# Side chains at the interface of a minibinder and a phage connector protein

The target was the phage gp6-like head-tail connector protein.

Target sequence: MTLVDLPTALAHLRIDAGEEDALVTLYLGAAEASAVEFLNRNVYVDQAALEAADEPPETLPMVANAAVQAAILLILGHLYANREEVAPGTMTKVPFGAHALLQPYRIGLGV

Starting minibinder sequence: SIEALVELIIEAVKSLLEDTGPIKSEDEMVEMFEELLEEMGIVIEDEEEYEEYKEELRRIFREWKKRNQ

Structure prediction before any mutation:
Amino acid sequence: MTLVDLPTALAHLRIDAGEEDALVTLYLGAAEASAVEFLNRNVYVDQAALEAADEPPETLPMVANAAVQAAILLILGHLYANREEVAPGTMTKVPFGAHALLQPYRIGLGV
Amino acid sequence: SIEALVELIIEAVKSLLEDTGPIKSEDEMVEMFEELLEEMGIVIEDEEEYEEYKEELRRIFREWKKRNQ
Repeated sequence: MTLVDLPTALAHLRIDAGEEDALVTLYLGAAEASAVEFLNRNVYVDQAALEAADEPPETLPMVANAAVQAAILLILGHLYANREEVAPGTMTKVPFGAHALLQPYRIGLGV
Repeated sequence: SIEALVELIIEAVKSLLEDTGPIKSEDEMVEMFEELLEEMGIVIEDEEEYEEYKEELRRIFREWKKRNQ
């Protein structure tokens, strides 16, 4: 939910704070959940949060570094672009960069 | 701001510099930057500024490679 702040998300989407804040917050939460699920590990906003969680080391927790944050933004952009799609067959590029950014940090497929 | 997003992408590309990572050359470092900018829909209209970002990334790769030989 809070791995990327709302002002950064709004800047990525090129929209002003205000009327769409709640909608963008919803999509940002979905983008964050999607990235975290892909990584298959617990992800924390910063090192202090990771340390406070006191996770067992075998779970391999991580901080949402710049790569993870950029991937979240790419996923968010995809979700936001599709929210108002009224024309069938509009082709949006699969977020290639999101997979490239997340893949090195991903733990075990199928776990 | 757009500037902050570009800096985030730069840091994201730098985070991919690992022994087993996808970036093996200066050209690949720049290509990743260009691809991520395109994926995020960011256009740097000032050509000199754009080339300066790319040259800085090349420099960062060269320094990383030197330290990790």

Every structure described here was predicted, and every statement about binding rests on a computed assessment of the interface, with nothing measured by experiment.

## The faces of helices 1 and 2

The first candidate combined L5N and L8M in the binder's helix 1 with M32L in helix 2, and its predicted affinity was essentially unchanged. Binder L5 had rested against target H12, whereas the polar asparagine found no lasting partner. At binder position 8, leucine had touched target A66 and Q69, and the more flexible methionine reached A70 and L73 instead. Binder residue 32 only grazed target A100 in either form.

Farther along helix 1, D19 gained a hydrogen bond and packing with target Y105, and T20 settled against target P104. Gains and losses may have cancelled, although the effects of the three substitutions could not be separated. The starting design remained the parent sequence, the one on which further substitutions were made.

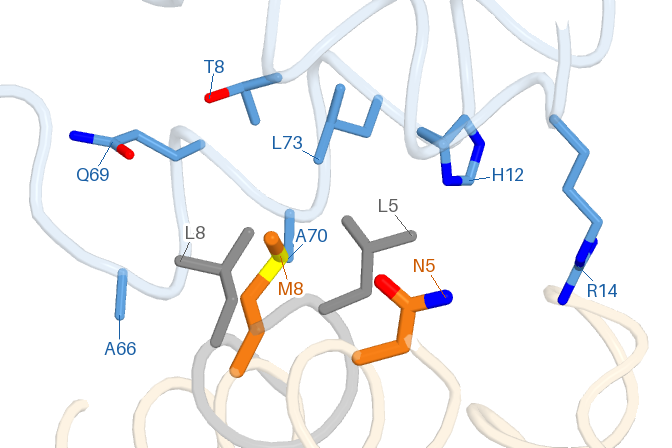
Binder substitutions L5N and L8M are shown near target H12, A66, Q69, A70 and L73, with old side chains in gray, new ones in orange and target residues in blue. Only one of the repeated predictions is pictured each time, with dashes for its possible hydrogen bonds; some don't hold up in repeat predictions, and the text doesn't count them.

L16K, in helix 1, weakened predicted binding. The leucine had lain against target L101, one nonpolar side chain covering another, and with lysine the binder could not be placed reliably on the target. There were therefore no new contacts to inspect. A reasonable inference was that a charged amino group, which is costly to remove from water, suited this hydrophobic surface poorly.

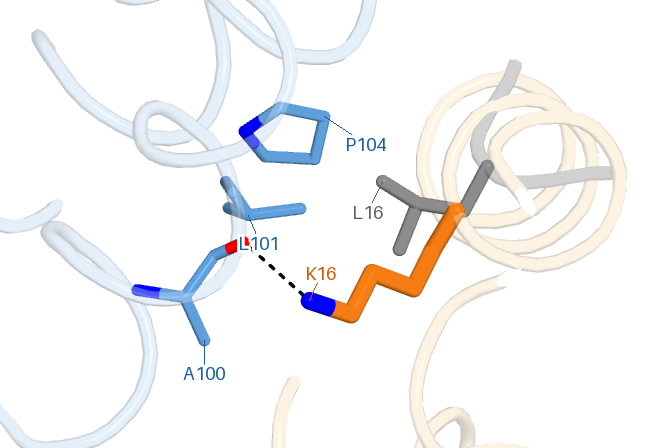
The binder's L16K substitution is shown with target A100, L101 and P104.

A candidate carrying S15Y in helix 1 with L36E and E39F in helix 2 had much lower predicted affinity. In the parent sequence, the backbone of S15 had hydrogen-bonded to target Y105, and L36 had packed against target G97 and L101. Binder E39 had only skimmed target L74 and the stretch from P95 to G97. The candidate gave no trustworthy model of the complex. A charge beside target L101 was one plausible cause and crowding by the new aromatic rings was another, but no single substitution could be blamed.

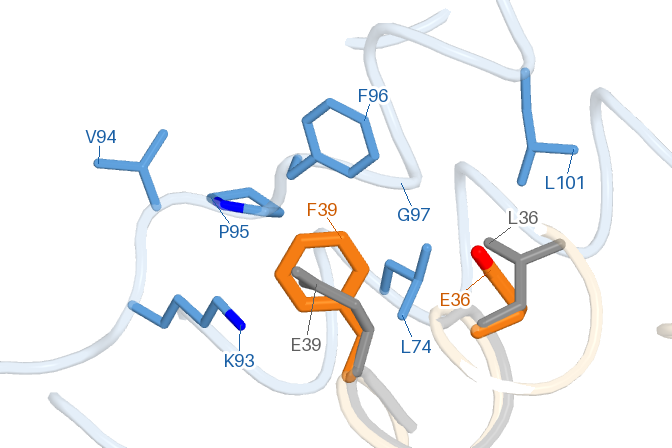
L36E and E39F are shown near target L74, P95, F96, G97 and L101, with the candidate laid onto the pose of the parent sequence.

## Helix 1, from target R14 to target P104

With I2E, at the start of helix 1, predicted affinity was higher. Isoleucine had simply leaned on R14, a loop residue of the target, while glutamate formed a salt bridge with it. Arginine offers both a hydrocarbon stem and a positively charged tip, and an acidic side chain can pair with that tip as isoleucine cannot. This pairing probably accounted for the gain, and I2E became part of the parent sequence.

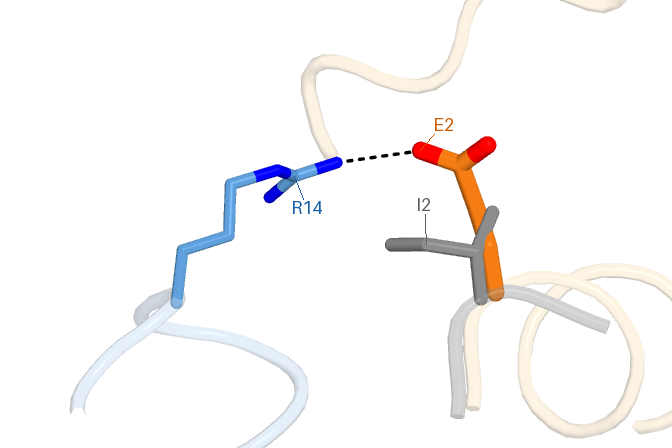
The binder's I2E substitution is shown beside target R14.

A12I, in the middle of helix 1, made predicted binding much weaker. The binder's alanine had fitted against target A66 and A67, and the isoleucine candidate had no dependable bound arrangement. When alanines face one another, their helices can approach very closely. Isoleucine branches right beside the backbone and may have held the two surfaces apart, despite being more hydrophobic.

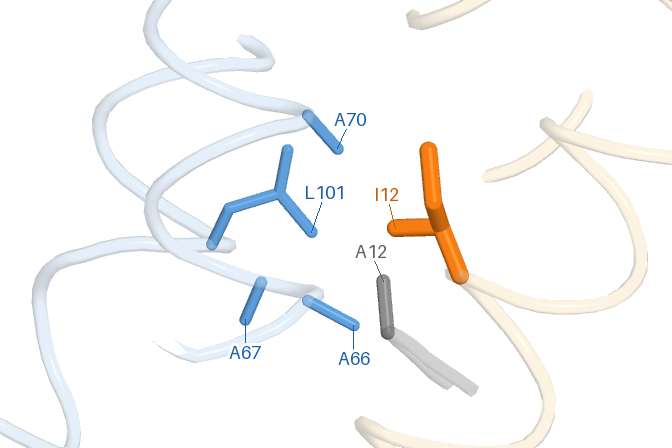
A12I on the binder is shown with target A66, A67, A70 and L101.

The next candidate joined L5V and L16K in helix 1 to G41N in the loop after helix 2, and predicted affinity fell sharply. Before these substitutions, binder L5 had contacted target H12, binder L16 had covered target L101 and P104, and the backbone of binder G41 had hydrogen-bonded to target R14. Afterward, the binder's placement was too uncertain to assign contacts. Valine has less reach than leucine, and asparagine allows a loop less freedom than glycine, but neither substitution was tested alone. L16K had already been unfavorable by itself.

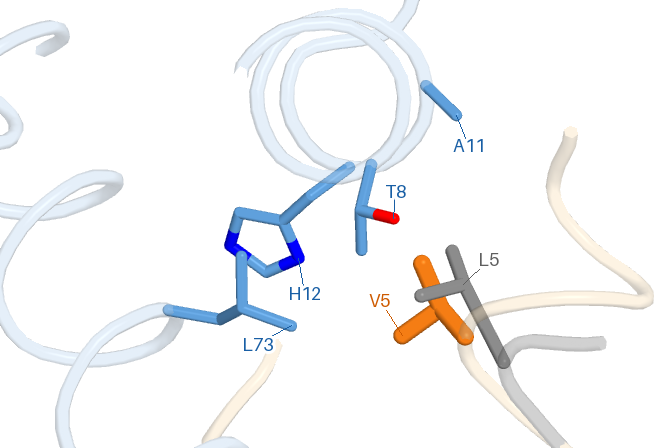
The binder's L5V substitution is shown near target T8, A11, H12 and L73.

L16K alone, now on the parent sequence containing E2, also gave much weaker predicted binding. Leucine's packing against target L101 and P104 gave way to a complex that could not be modelled with confidence. Lysine had thus been unfavorable in two backgrounds. It was also sufficient to produce a large loss without L5V or G41N, so the preceding candidate said little about whether those two were tolerable.

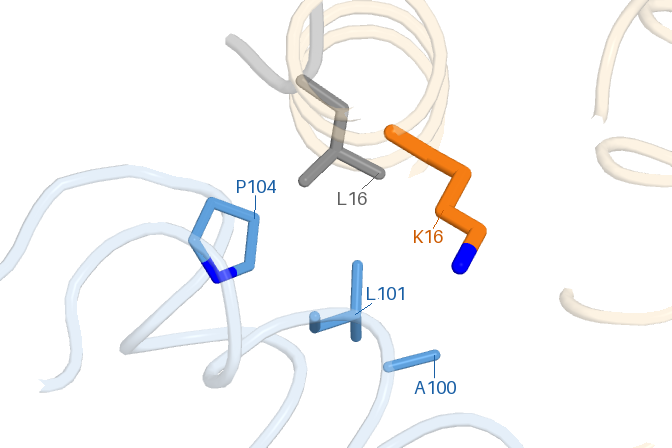
L16K on the binder is shown alongside target A100, L101 and P104.

Predicted affinity was lower with L8F in helix 1. The leucine had met target A66, Q69 and A70, and phenylalanine kept those partners while adding L73. Binder L16 also picked up a contact with target A67. These added contacts did not explain the loss. The rigid ring may have fitted the target helix less comfortably, a reminder that touching more residues need not mean fitting better.

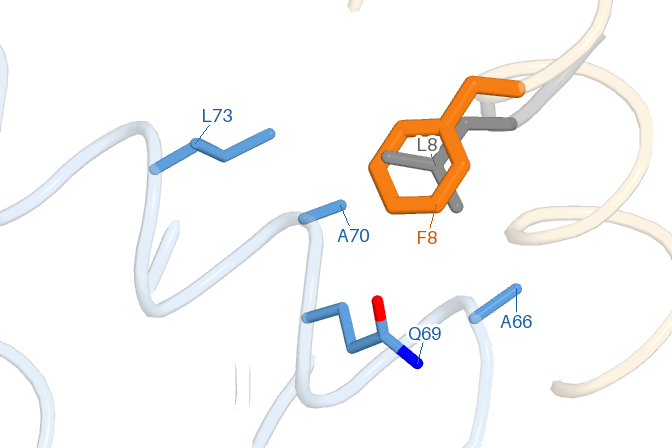
The binder's L8F substitution is shown with target A66, Q69, A70 and L73.

L16F likewise weakened predicted binding. The ring retained leucine's contacts with target L101 and P104 and extended to A67 and A100, but the backbone of neighboring binder S15 lost its hydrogen bond to target Y105. The extra bulk may have shifted helix 1 enough to disturb that bond, since hydrogen bonds are sensitive to distance and angle. Together with the lysine results, this suggested that shape mattered at position 16 as well as nonpolar character.

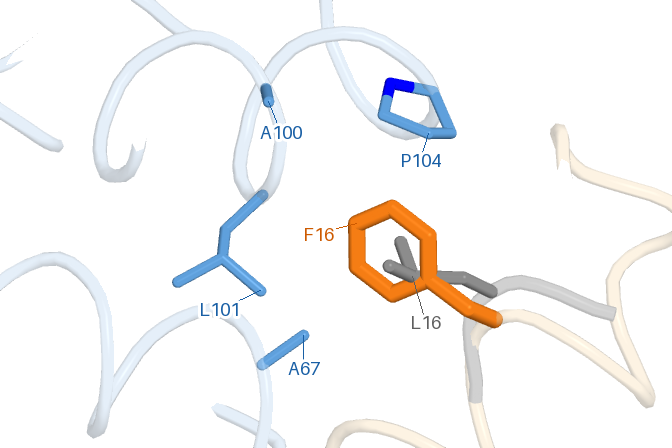
L16F on the binder is shown among target A67, A100, L101 and P104.

For A12Y, predicted affinity was far below that of the parent sequence. Alanine's methyl group had sat against target A66 and A67, and no reliable complex emerged with tyrosine in its place. Tyrosine and isoleucine differ in shape and polarity, but both are much larger than alanine, so lack of room was the simplest explanation for both results.

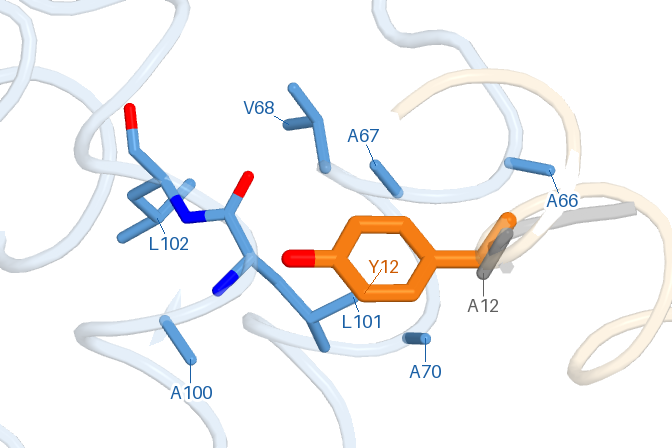
A12Y is shown near target A66, A67, A70 and L101, with the candidate superimposed on the pose of the parent sequence.

E11I, one position earlier in helix 1, left predicted binding about where it had been. Glutamate had made only glancing contact with target A66, and isoleucine packed against it. The same side chain that had been so costly at binder position 12 was tolerated here, probably because position 11 had more space around it. The new contact brought no clear benefit, and the parent sequence kept E11.

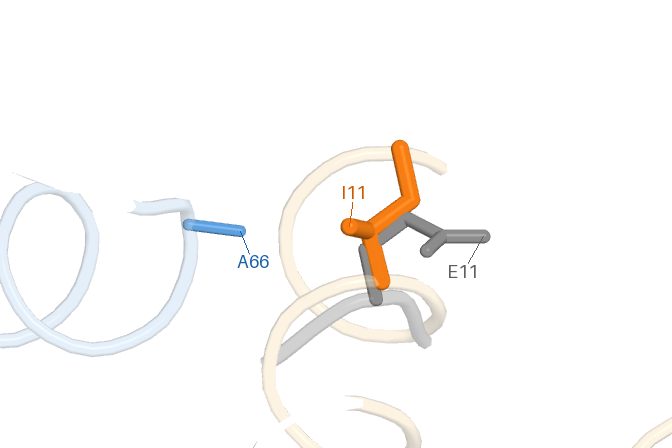
The binder's E11I substitution is shown next to target A66.

## The loop after helix 1 and the surface of helix 3

P22V, in the loop following helix 1, made predicted binding much stronger. The binder's proline had scarcely reached target P104, whereas valine packed against it. Valine's branched hydrocarbon is a good match for the nonpolar face of a proline ring. Replacing proline also frees the backbone from a covalent constraint, so the loop may have settled more easily against the target, although the contacts alone could not establish this. P22V joined I2E in the parent sequence.

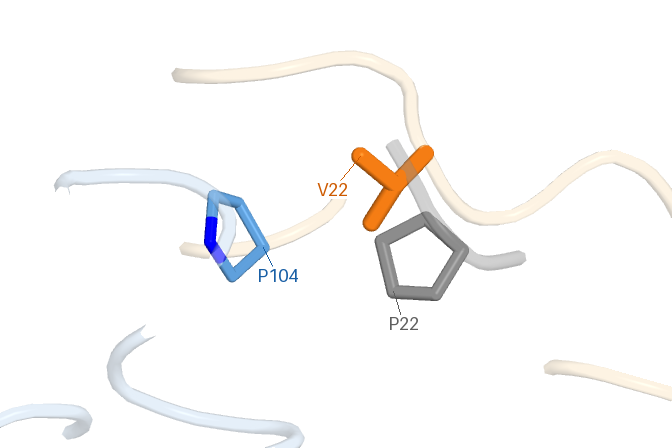
P22V on the binder is shown beside target P104.

Predicted affinity held steady with E56R in helix 3. Neither glutamate nor arginine made a persistent contact with the target, which probably explained why even a reversal of charge mattered so little. The substitution was not carried forward.

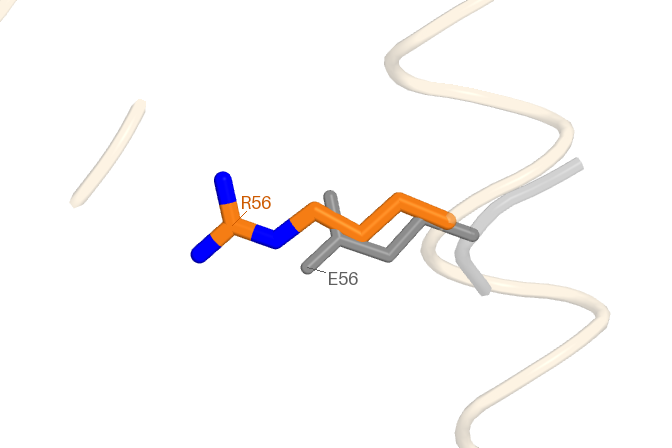
The binder's E56R substitution is shown, with no target residue near enough to be drawn.

## The target surfaces around A66 and L74

A12M lowered predicted affinity by a large margin. Once again, alanine's fit against target A66 and A67 was replaced by an uncertain placement of the whole binder. Methionine is unbranched and flexible, and can often adapt where isoleucine or tyrosine cannot. That it fared similarly strengthened the inference that the limit at binder position 12 was volume itself.

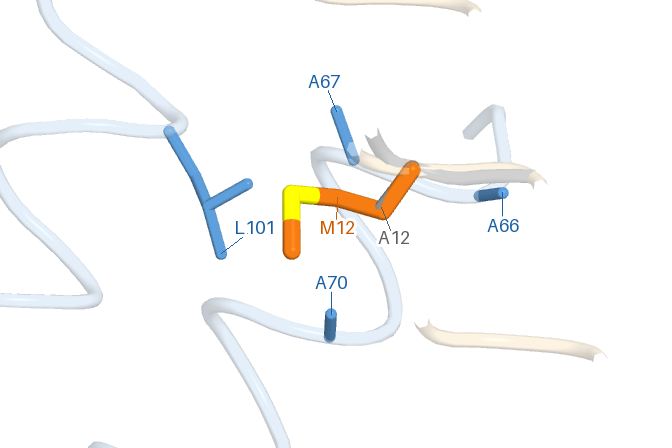
A12M is shown with target A66, A67, A70 and L101, with the candidate overlaid on the pose of the parent sequence.

E39D, in helix 2, made no appreciable difference to predicted binding. In the current parent sequence, E39 hydrogen-bonded to the backbone of target G97. Aspartate, with the same charge but one carbon fewer, lay against target L74 instead, and binder L16 lost contact with target L101 and Y105. The contacts did not show why these losses cost so little. E39 stayed in the parent sequence.

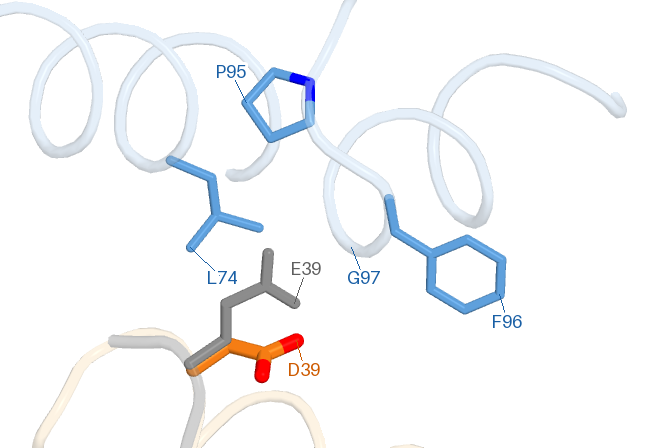
The binder's E39D substitution is shown near target L74, P95, F96 and G97.

Three substitutions in helix 1, I9V, V13L and S15N, together raised predicted affinity. Binder positions 9 and 13 had no stable target contact before or after. At position 15, the backbone hydrogen bond to target Y105 survived, and asparagine added packing against target N65 and a hydrogen bond to the backbone of target A66. Elsewhere, binder E11 gained contact with target A66, while binder L16 lost target L101 and binder M40 lost target A70.

Asparagine's amide reaches farther than serine's hydroxyl, which made S15N an appealing explanation. It was never tested alone, however, and the other two substitutions could have adjusted how the binder's own helices packed. All three entered the parent sequence.

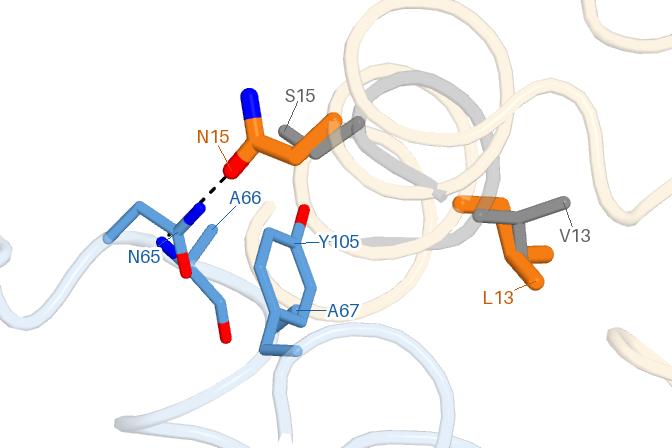
S15N and V13L on the binder are shown with target N65, A66, A67 and Y105.

Predicted binding was weaker with M40S, at the end of helix 2. Methionine had stretched across target H12, L73 and L74 while its backbone hydrogen-bonded to target R14. Serine made only faint contact with target H12, R14 and L74. The short, polar side chain probably left this largely nonpolar patch uncovered, and the loss of the backbone bond suggested that methionine had also helped hold the main chain in place. M40 was retained.

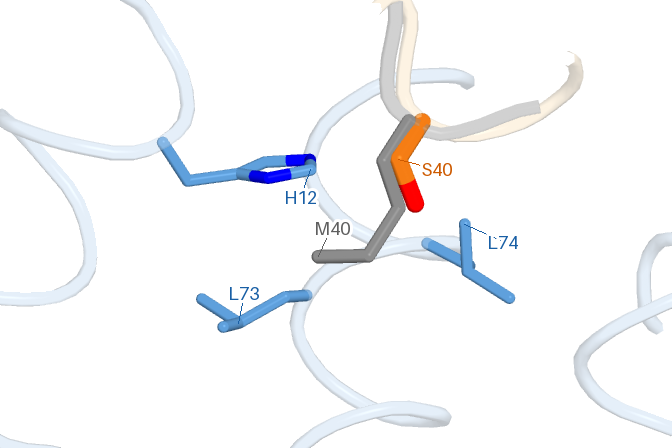
The binder's M40S substitution is shown with target H12, L73 and L74.

## The interface as a whole

The best design overall carried I2E, I9V, V13L, S15N and P22V. Its predicted affinity was much higher than that of the starting design, and its interface was modelled with confidence.

Final minibinder sequence: SEEALVELVIEALKNLLEDTGVIKSEDEMVEMFEELLEEMGIVIEDEEEYEEYKEELRRIFREWKKRNQ

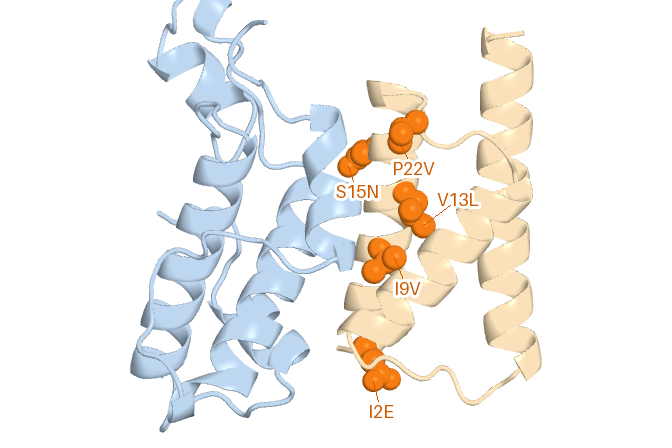
The whole final complex is shown with the target in pale blue, the binder in pale orange and the side chains that differ from the starting design as orange spheres.

The predictions favored a closely fitted nonpolar center. On the binder, this meant a small alanine at position 12 against target A66 and A67, leucine at position 8 against target A66, Q69 and A70, and leucine at position 16 against target P104 and Y105. They also favored valine over proline at binder position 22, beside target P104, and methionine over serine at binder position 40, across target H12, L73 and L74. Binder L5 on target H12 and binder L36 on target G97 and L101 extended this packing, though neither was varied alone.

Around that center, the predictions favored polar groups with specific partners, most clearly an acidic residue at binder position 2 for target R14. Binder N15, supported only in combination with V9 and L13, linked target N65, A66 and Y105. In the final model, binder D19 also hydrogen-bonded to target N65 and Y105, binder T20 rested on target P104 and Y105, and the backbones of binder M40 and G41 engaged target R14. Binder positions 11, 39 and 56 tolerated the single substitutions tried there without clear gain. The changes to avoid, according to the predictions, were a bulky side chain at position 12, lysine at position 16, phenylalanine at position 8 or 16, and a small polar residue at position 40.